The target is an HPt domain-containing protein from Bacteria candidate phyla.

Target sequence: MNDQALVLDMKDLLRNAGDDRELLDELADTFVEEVPGWIGRLRAAVSSGDTGETFSVAHSLNGAVAFFKAAAVQRAAAELEAMGLAARLDGAPERLDRLEAHLRELVEVLRAAPWRR

Starting nanobody, numbered sequentially along the chain: EVQLVESGGGLVQAGDSLRLSCTASGRTDNIGITAWFRQAPGKEREFVSVIRLDSGSTDYADSVRGRFSISADSAKNTVYLQMNSLKPEDTAVYYCAVSYLKRIKRPYAPQVYQHWGQGTQVTVSS

Structure prediction before any mutation:
């Protein structure tokens, strides 16, 4: 997959938060704060071959990120989710590296979001 | 995927009690918060109560504070809403909802929840 720079529809996100900028800020900040924990758990699970934990954490991350409609993150999380469900983690470290890269990009976009002014 | 099933609704008299259950299935160990909302006919869905599953911390809408109590049984993947001193204005469909985000400061906003149950009807007659 040839991924492009992450672009979010800021008007749509604000509308989905009920036009409440403080709520949107809170959702963005909370998500950003939790990213290191999700990545740490995924890295540990993949390293130890824990397919159930890989599935569980990837599923949760995919659910949590859905509000932002960040397709690249969702696709990358769904790949790890599917690998965990199938109990086959061949290539999972590389898929996790890609997910982490998409998450770093999303975090930068959320921190710079126009609604935060 | 997490699936949520509410139960325990019914028809009761004003002043009675009911206990609602929300049982989660699937991968439930990552749920951060569980909340109850309710919706009366023709009205918007409104927050009722929330429990943070990591700390046990709870909160309530002002209209139910002192009458309703939320609790969790992690061994059964179930969250309960104990509803005492029921009033006709408590009549609604009650929904449970979950979020994977653990540190949400405003759990009263339905937009923070990723999964919703199908609802259970509570009817309180005078």
């Amino acid at each position: 997959m040839n991924d492009q720079a992450l672009v979010l529809d800021m008007k749509d996100l604000l509308r989905n938060a009920g036009d409440d900028r403080e709520l949107l800020d809170e959702l963005a900040d909370t998500f950003v704060e939790e990213v290191p924990g999700w990545i740490g758990r995924l890295r540990a699970a993949v390293s130890s071959g824990d397919t159930g934990e890989t599935f569980s954490v990837a599923h949760s991350l995919n659910g949590a990120v859905a509000f932002f409609k960040a397709a690249a993150v969702q696709r990358a999380a769904a790949e790890l989710e599917a690998m965990g469900l199938a109990a086959r983690l061949d290539g999972a470290p590389e898929r996790l590296d890609r997910l982490e890269a998409h998450l770093r990009e999303l975090v930068e976009v959320l921190r710079a979001a126009p609604w935060r002014r | 995927e997490v699936q949520l099933v509410e139960s325990g609704g019914g028809l009761v008299q004003a002043g009675d009690s009911l206990r609602l259950s929300c049982t989660a299935s699937g991968r439930t160990d990552n749920i951060g918060i569980t909340a109850w909302f309710r919706q009366a006919p023709g009205k918007e869905r409104e927050f009722v109560s929330v429990i943070r599953l990591d700390s046990g911390s709870t909160d309530y809408a002002d209209s139910v504070r002192g009458r309703f109590s939320i609790s969790a049984d992690s061994a059964k993947n179930t969250v309960y809403l104990q509803m005492n001193s029921l009033k006709p204005e408590d009549t609604a469909v009650y929904y449970c909802a979950v979020s994977y985000l653990k540190r949400i400061k405003r759990p009263y906003a339905p937009q923070v929840y990723q999964h919703w149950g199908q609802g259970t009807q509570v009817t309180v007659s005078s």

All structures here, and all judgments of whether a swap strengthens, weakens or preserves binding, are computed rather than measured.

## Step 1: R106K

Should I prioritize R106K when choosing which binders to make?

Prediction: No particular reason; binding is about unchanged. In the binder's CDR3, R106 forms salt bridges with target D20, E22 and E26 and rests against L23. Lysine keeps the E22 bridge and lies against E26, so the full network appears dispensable here. The starting design remains the running best.

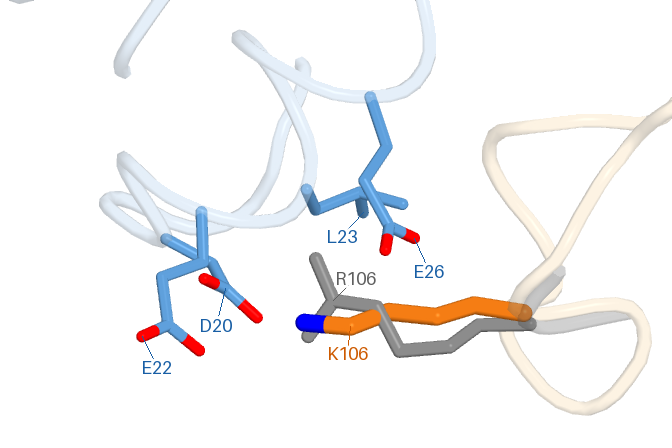
R106K near target D20, E22, L23 and E26, with the old side chain gray, the new one orange and target residues blue. In every panel, a dashed line is a polar contact in that particular model; the discussion ignores those that don't recur across predictions.

## Step 2: K105P

Is the K105P variant affinity-enhancing, affinity-reducing or neutral?

Prediction: Affinity-reducing. The backbone of CDR3 residue K105 hydrogen-bonds to target E26. With proline, the binder cannot be placed reliably, so its new contacts are unknown. Proline lacks an amide hydrogen and restricts the backbone, which may distort the loop. K105 stays.

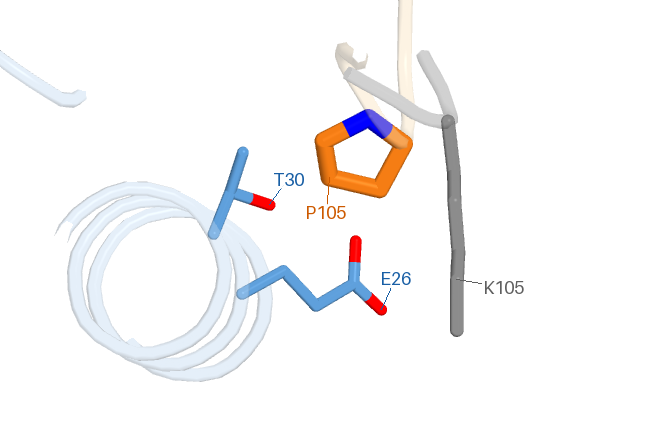
K105P beside target E26 and T30.

## Step 3: Q114E

Does Q114E improve binding to the target?

Prediction: No; binding is neither better nor worse. CDR3 residue Q114 sits against target G63, whereas glutamate only grazes G63 and A64. Binder I104 also leaves target T30. These contacts seem to contribute little, and the swap is not kept.

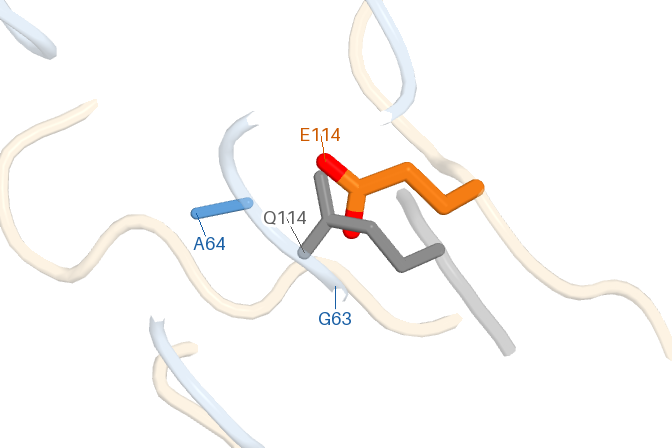
Q114E near target G63 and A64.

## Step 4: V112I

Would V112I be a gain or a loss for binding?

Prediction: Neither one. Valine and isoleucine at this CDR3 position both meet target L27, a nonpolar partner that apparently suits either. Elsewhere, binder I104 gains contact with target E26, while binder L101 parts from target W38. V112 stays.

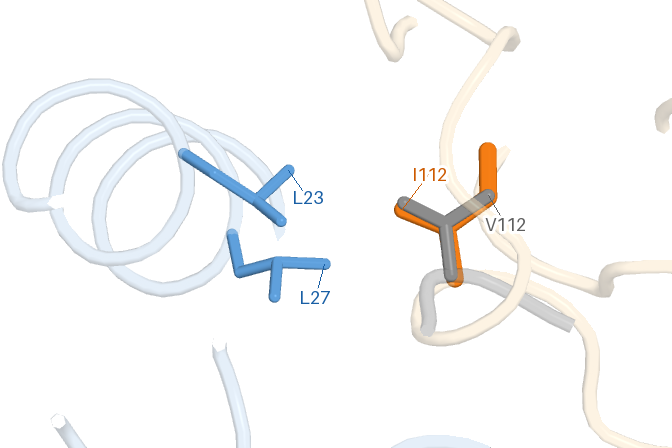
V112I beside target L23 and L27.

## Step 5: R27K+R106D

Is R27K+R106D better, worse or a tie?

Prediction: A tie. In CDR1, lysine lies against target F55 as arginine did. In CDR3, D106 keeps a backbone hydrogen bond to target E26 but loses the salt bridges and brings like charges together. New packing of binder R103 on target E33 and E34 may compensate, though the contacts do not fully explain this tolerance. Neither swap is kept.

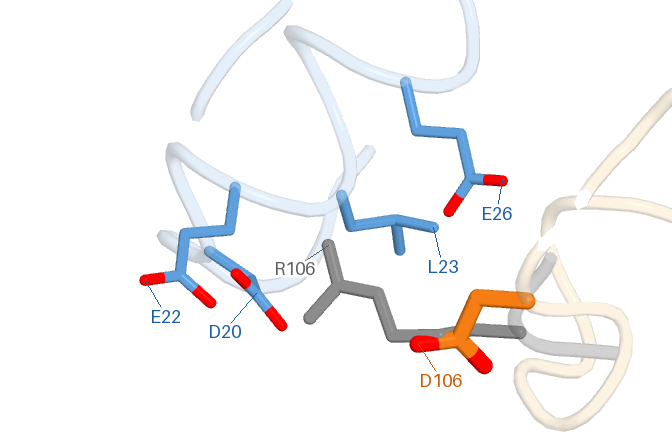
R106D near target D20, E22, L23 and E26.

## Step 6: R103N

Could R103N weaken the interaction with the target?

Prediction: Unlikely; it should strengthen it greatly. CDR3 residue R103 hydrogen-bonds to target E34 through its backbone alone. Asparagine keeps that bond and adds one from its side chain, suggesting that a short amide fits this glutamate better than a long, charged arm. The gain comes even though binder N30, I104 and K105 lose contacts with target S60, T30 and E26, respectively. This variant becomes the running best.

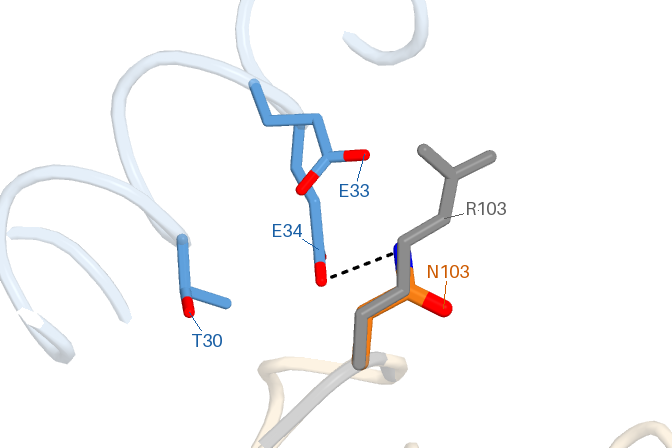
R103N beside target T30, E33 and E34.

## Step 7: R106I

Does R106I deserve priority among the binders to make?

Prediction: No, deprioritize it; binding falls. In the running best, binder R106 forms salt bridges with target D20 and E26. Isoleucine touches L23 and E26 but cannot pair with a charge. Since lysine and even aspartate were tolerated, albeit before R103N, this spot may need polarity more than positive charge. R106 stays.

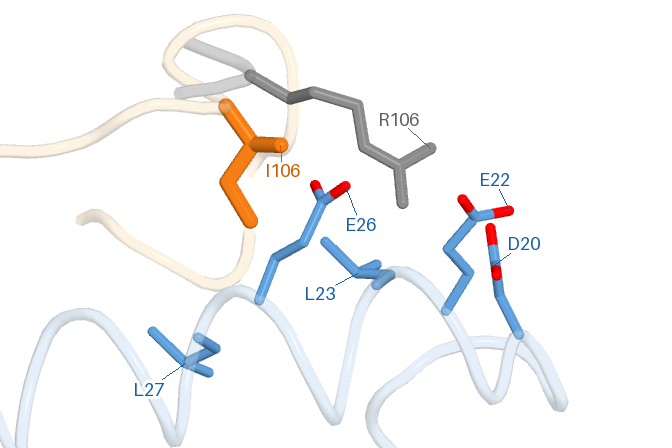
R106I among target D20, E22, L23, E26 and L27.

## Step 8: D29S+K102R

How would you classify D29S+K102R: affinity-enhancing, affinity-reducing or neutral?

Prediction: Neutral. Serine in CDR1 preserves the hydrogen bond that D29 makes to target S56. Arginine in CDR3 preserves K102's backbone bond to target E34. The close approach of like charges between K102 and target R41 disappears, with no evident benefit. The running best is unchanged.

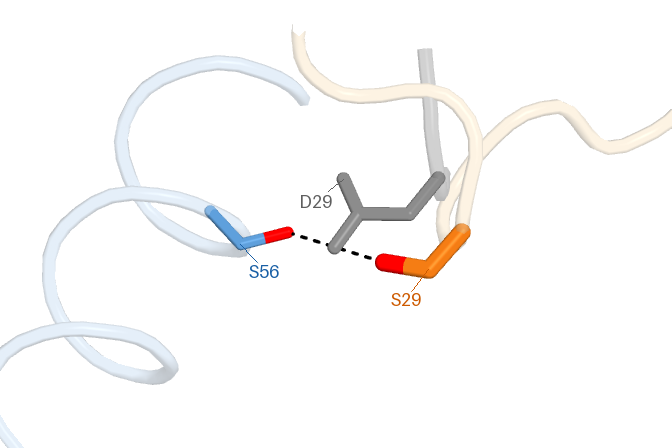
D29S beside target S56.

## Step 9: K102L+N103R

Does K102L+N103R represent an improvement in binding?

Prediction: No, a large regression. Both CDR3 positions keep their backbone bonds to target E34, but R103 merely leans on that glutamate where N103 offered a side-chain hydrogen bond. Undoing step 6 is the likely cause, although leucine's share cannot be separated. K102 and N103 stay.

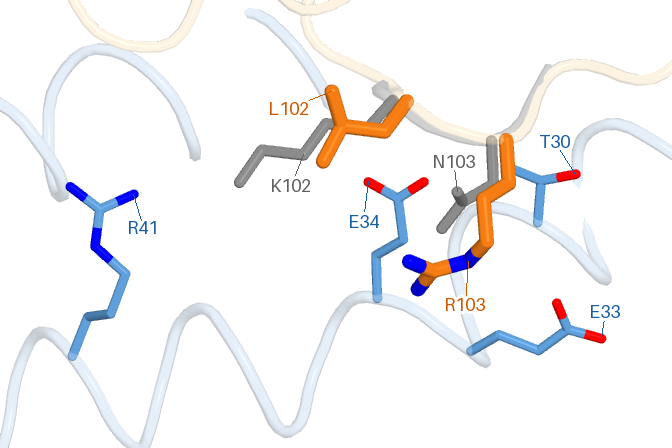
K102L+N103R near target T30, E33, E34 and R41.

## Step 10: L101V

Would binding gain or lose from L101V?

Prediction: A large loss. CDR3 residue L101 nestles among target T30, F31, E34 and A64. The valine variant yields no trustworthy bound arrangement. Shorter and branched closer to the backbone, valine probably cannot fill this largely nonpolar site. L101 stays.

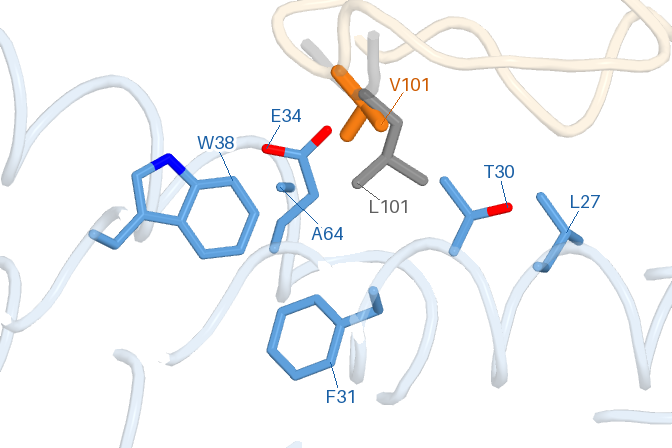
L101V among target L27, T30, F31, E34, W38 and A64.

## Step 11: D29F+N30H

Which tag fits D29F+N30H: better, worse or tie?

Prediction: Better. In CDR1, D29 hydrogen-bonds to target S56, and N30 to target R41 and S56. Afterward, F29 has no consistent partner and H30 simply rests against S56. With those hydrogen bonds gone, the contacts do not explain the gain, and neither swap can be credited alone. Both enter the running best.

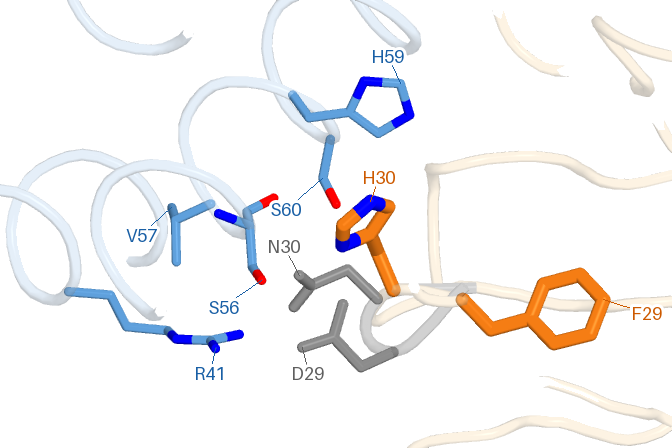
D29F+N30H near target R41, S56, V57, H59 and S60.

## Step 12: F29G

Could F29G weaken binding?

Prediction: Unlikely; it should strengthen it. Binder F29 has no lasting contact, and glycine only brushes target S56, H59 and S60. Its neighbors, however, engage: binder H30 now packs against and hydrogen-bonds to target R41, and the backbone of binder R27 bonds to target H59. Glycine's flexibility plausibly lets CDR1 settle against the helices. G29 joins the running best.

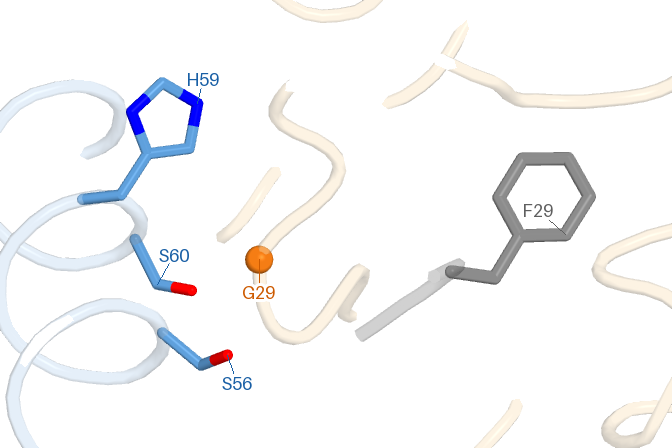
F29G near target S56, H59 and S60, with the old binder laid onto the new pose.

## Step 13: Q114D

Should I prioritize making Q114D?

Prediction: No particular reason; binding stays about level. Aspartate loosens the contact that binder Q114 makes with target G63. As with glutamate in step 3, this suggests that the end of CDR3 contributes little. Q114 stays.

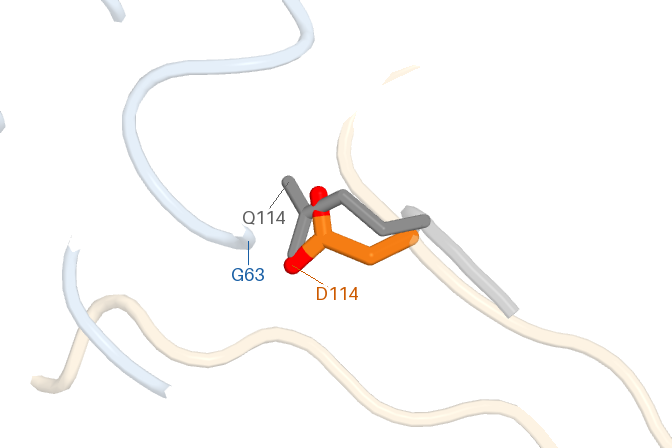
Q114D beside target G63.

## Step 14: Y100K

Does Y100K class as affinity-enhancing, affinity-reducing or neutral?

Prediction: Affinity-reducing. CDR3 residue Y100 lies across target S60, G63 and A64 and hydrogen-bonds to H59. Lysine keeps the packing but loses the bond, and binder K105 slips off target E26. A flat ring with a hydroxyl probably suits these small residues better than a flexible, charged chain. Y100 stays.

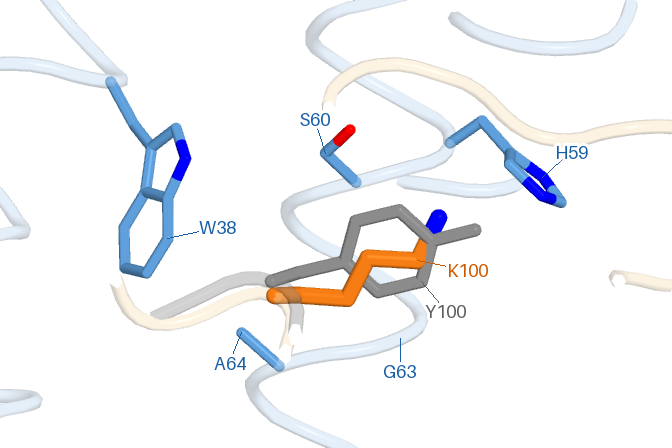
Y100K among target W38, H59, S60, G63 and A64.

## Step 15: T28D

Is T28D an improvement in binding?

Prediction: No; it is about equal. CDR1 residue T28 skims target H59, and aspartate similarly skims F55, S56 and H59. Binder R27 trades its H59 contacts for target L85, while binder Y100 gains packing on H59. These shifts may cancel. T28 stays.

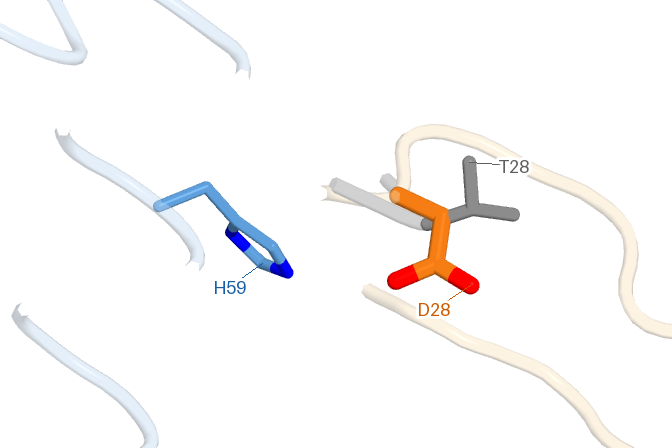
T28D beside target H59.

## What the predictions favor

The best design overall comes from step 12 and carries D29G+N30H+R103N. It is predicted to bind far better than the start, with a confidently modelled interface.

Final sequence: EVQLVESGGGLVQAGDSLRLSCTASGRTGHIGITAWFRQAPGKEREFVSVIRLDSGSTDYADSVRGRFSISADSAKNTVYLQMNSLKPEDTAVYYCAVSYLKNIKRPYAPQVYQHWGQGTQVTVSS

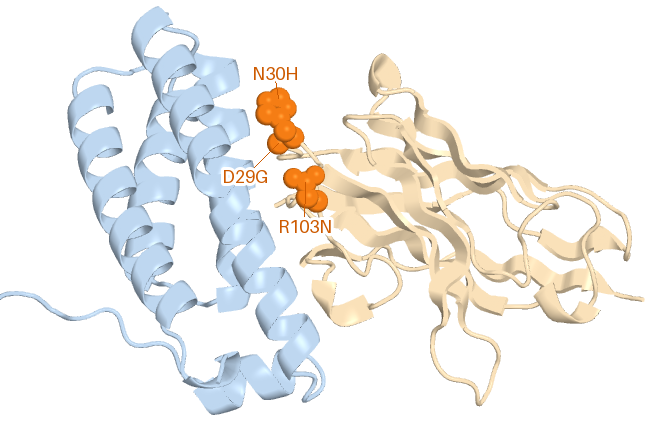
The final complex, with the target pale blue, the binder pale orange and side chains that differ from the start as orange spheres.

The predictions favor an interface built around CDR3. Binder position 101 wants leucine's reach into the site by target F31 and A64. Position 103 favors asparagine's short amide, which joins the backbones of 102 and 103 in holding target E34. Position 100 favors tyrosine, lying over target G63 and bonding to H59. Position 106 appears to want a polar side chain beside target D20 and E26, with arginine retained.

In CDR1, the favored pairing is a flexible glycine at 29 with histidine at 30, which hydrogen-bonds to target R41 and E53, although histidine was never tested as a lone swap. Binder positions 28, 112 and 114 tolerate the modest changes tried. The predictions argue against valine at 101, lysine at 100, a return to arginine at 103, proline at 105 and isoleucine at 106.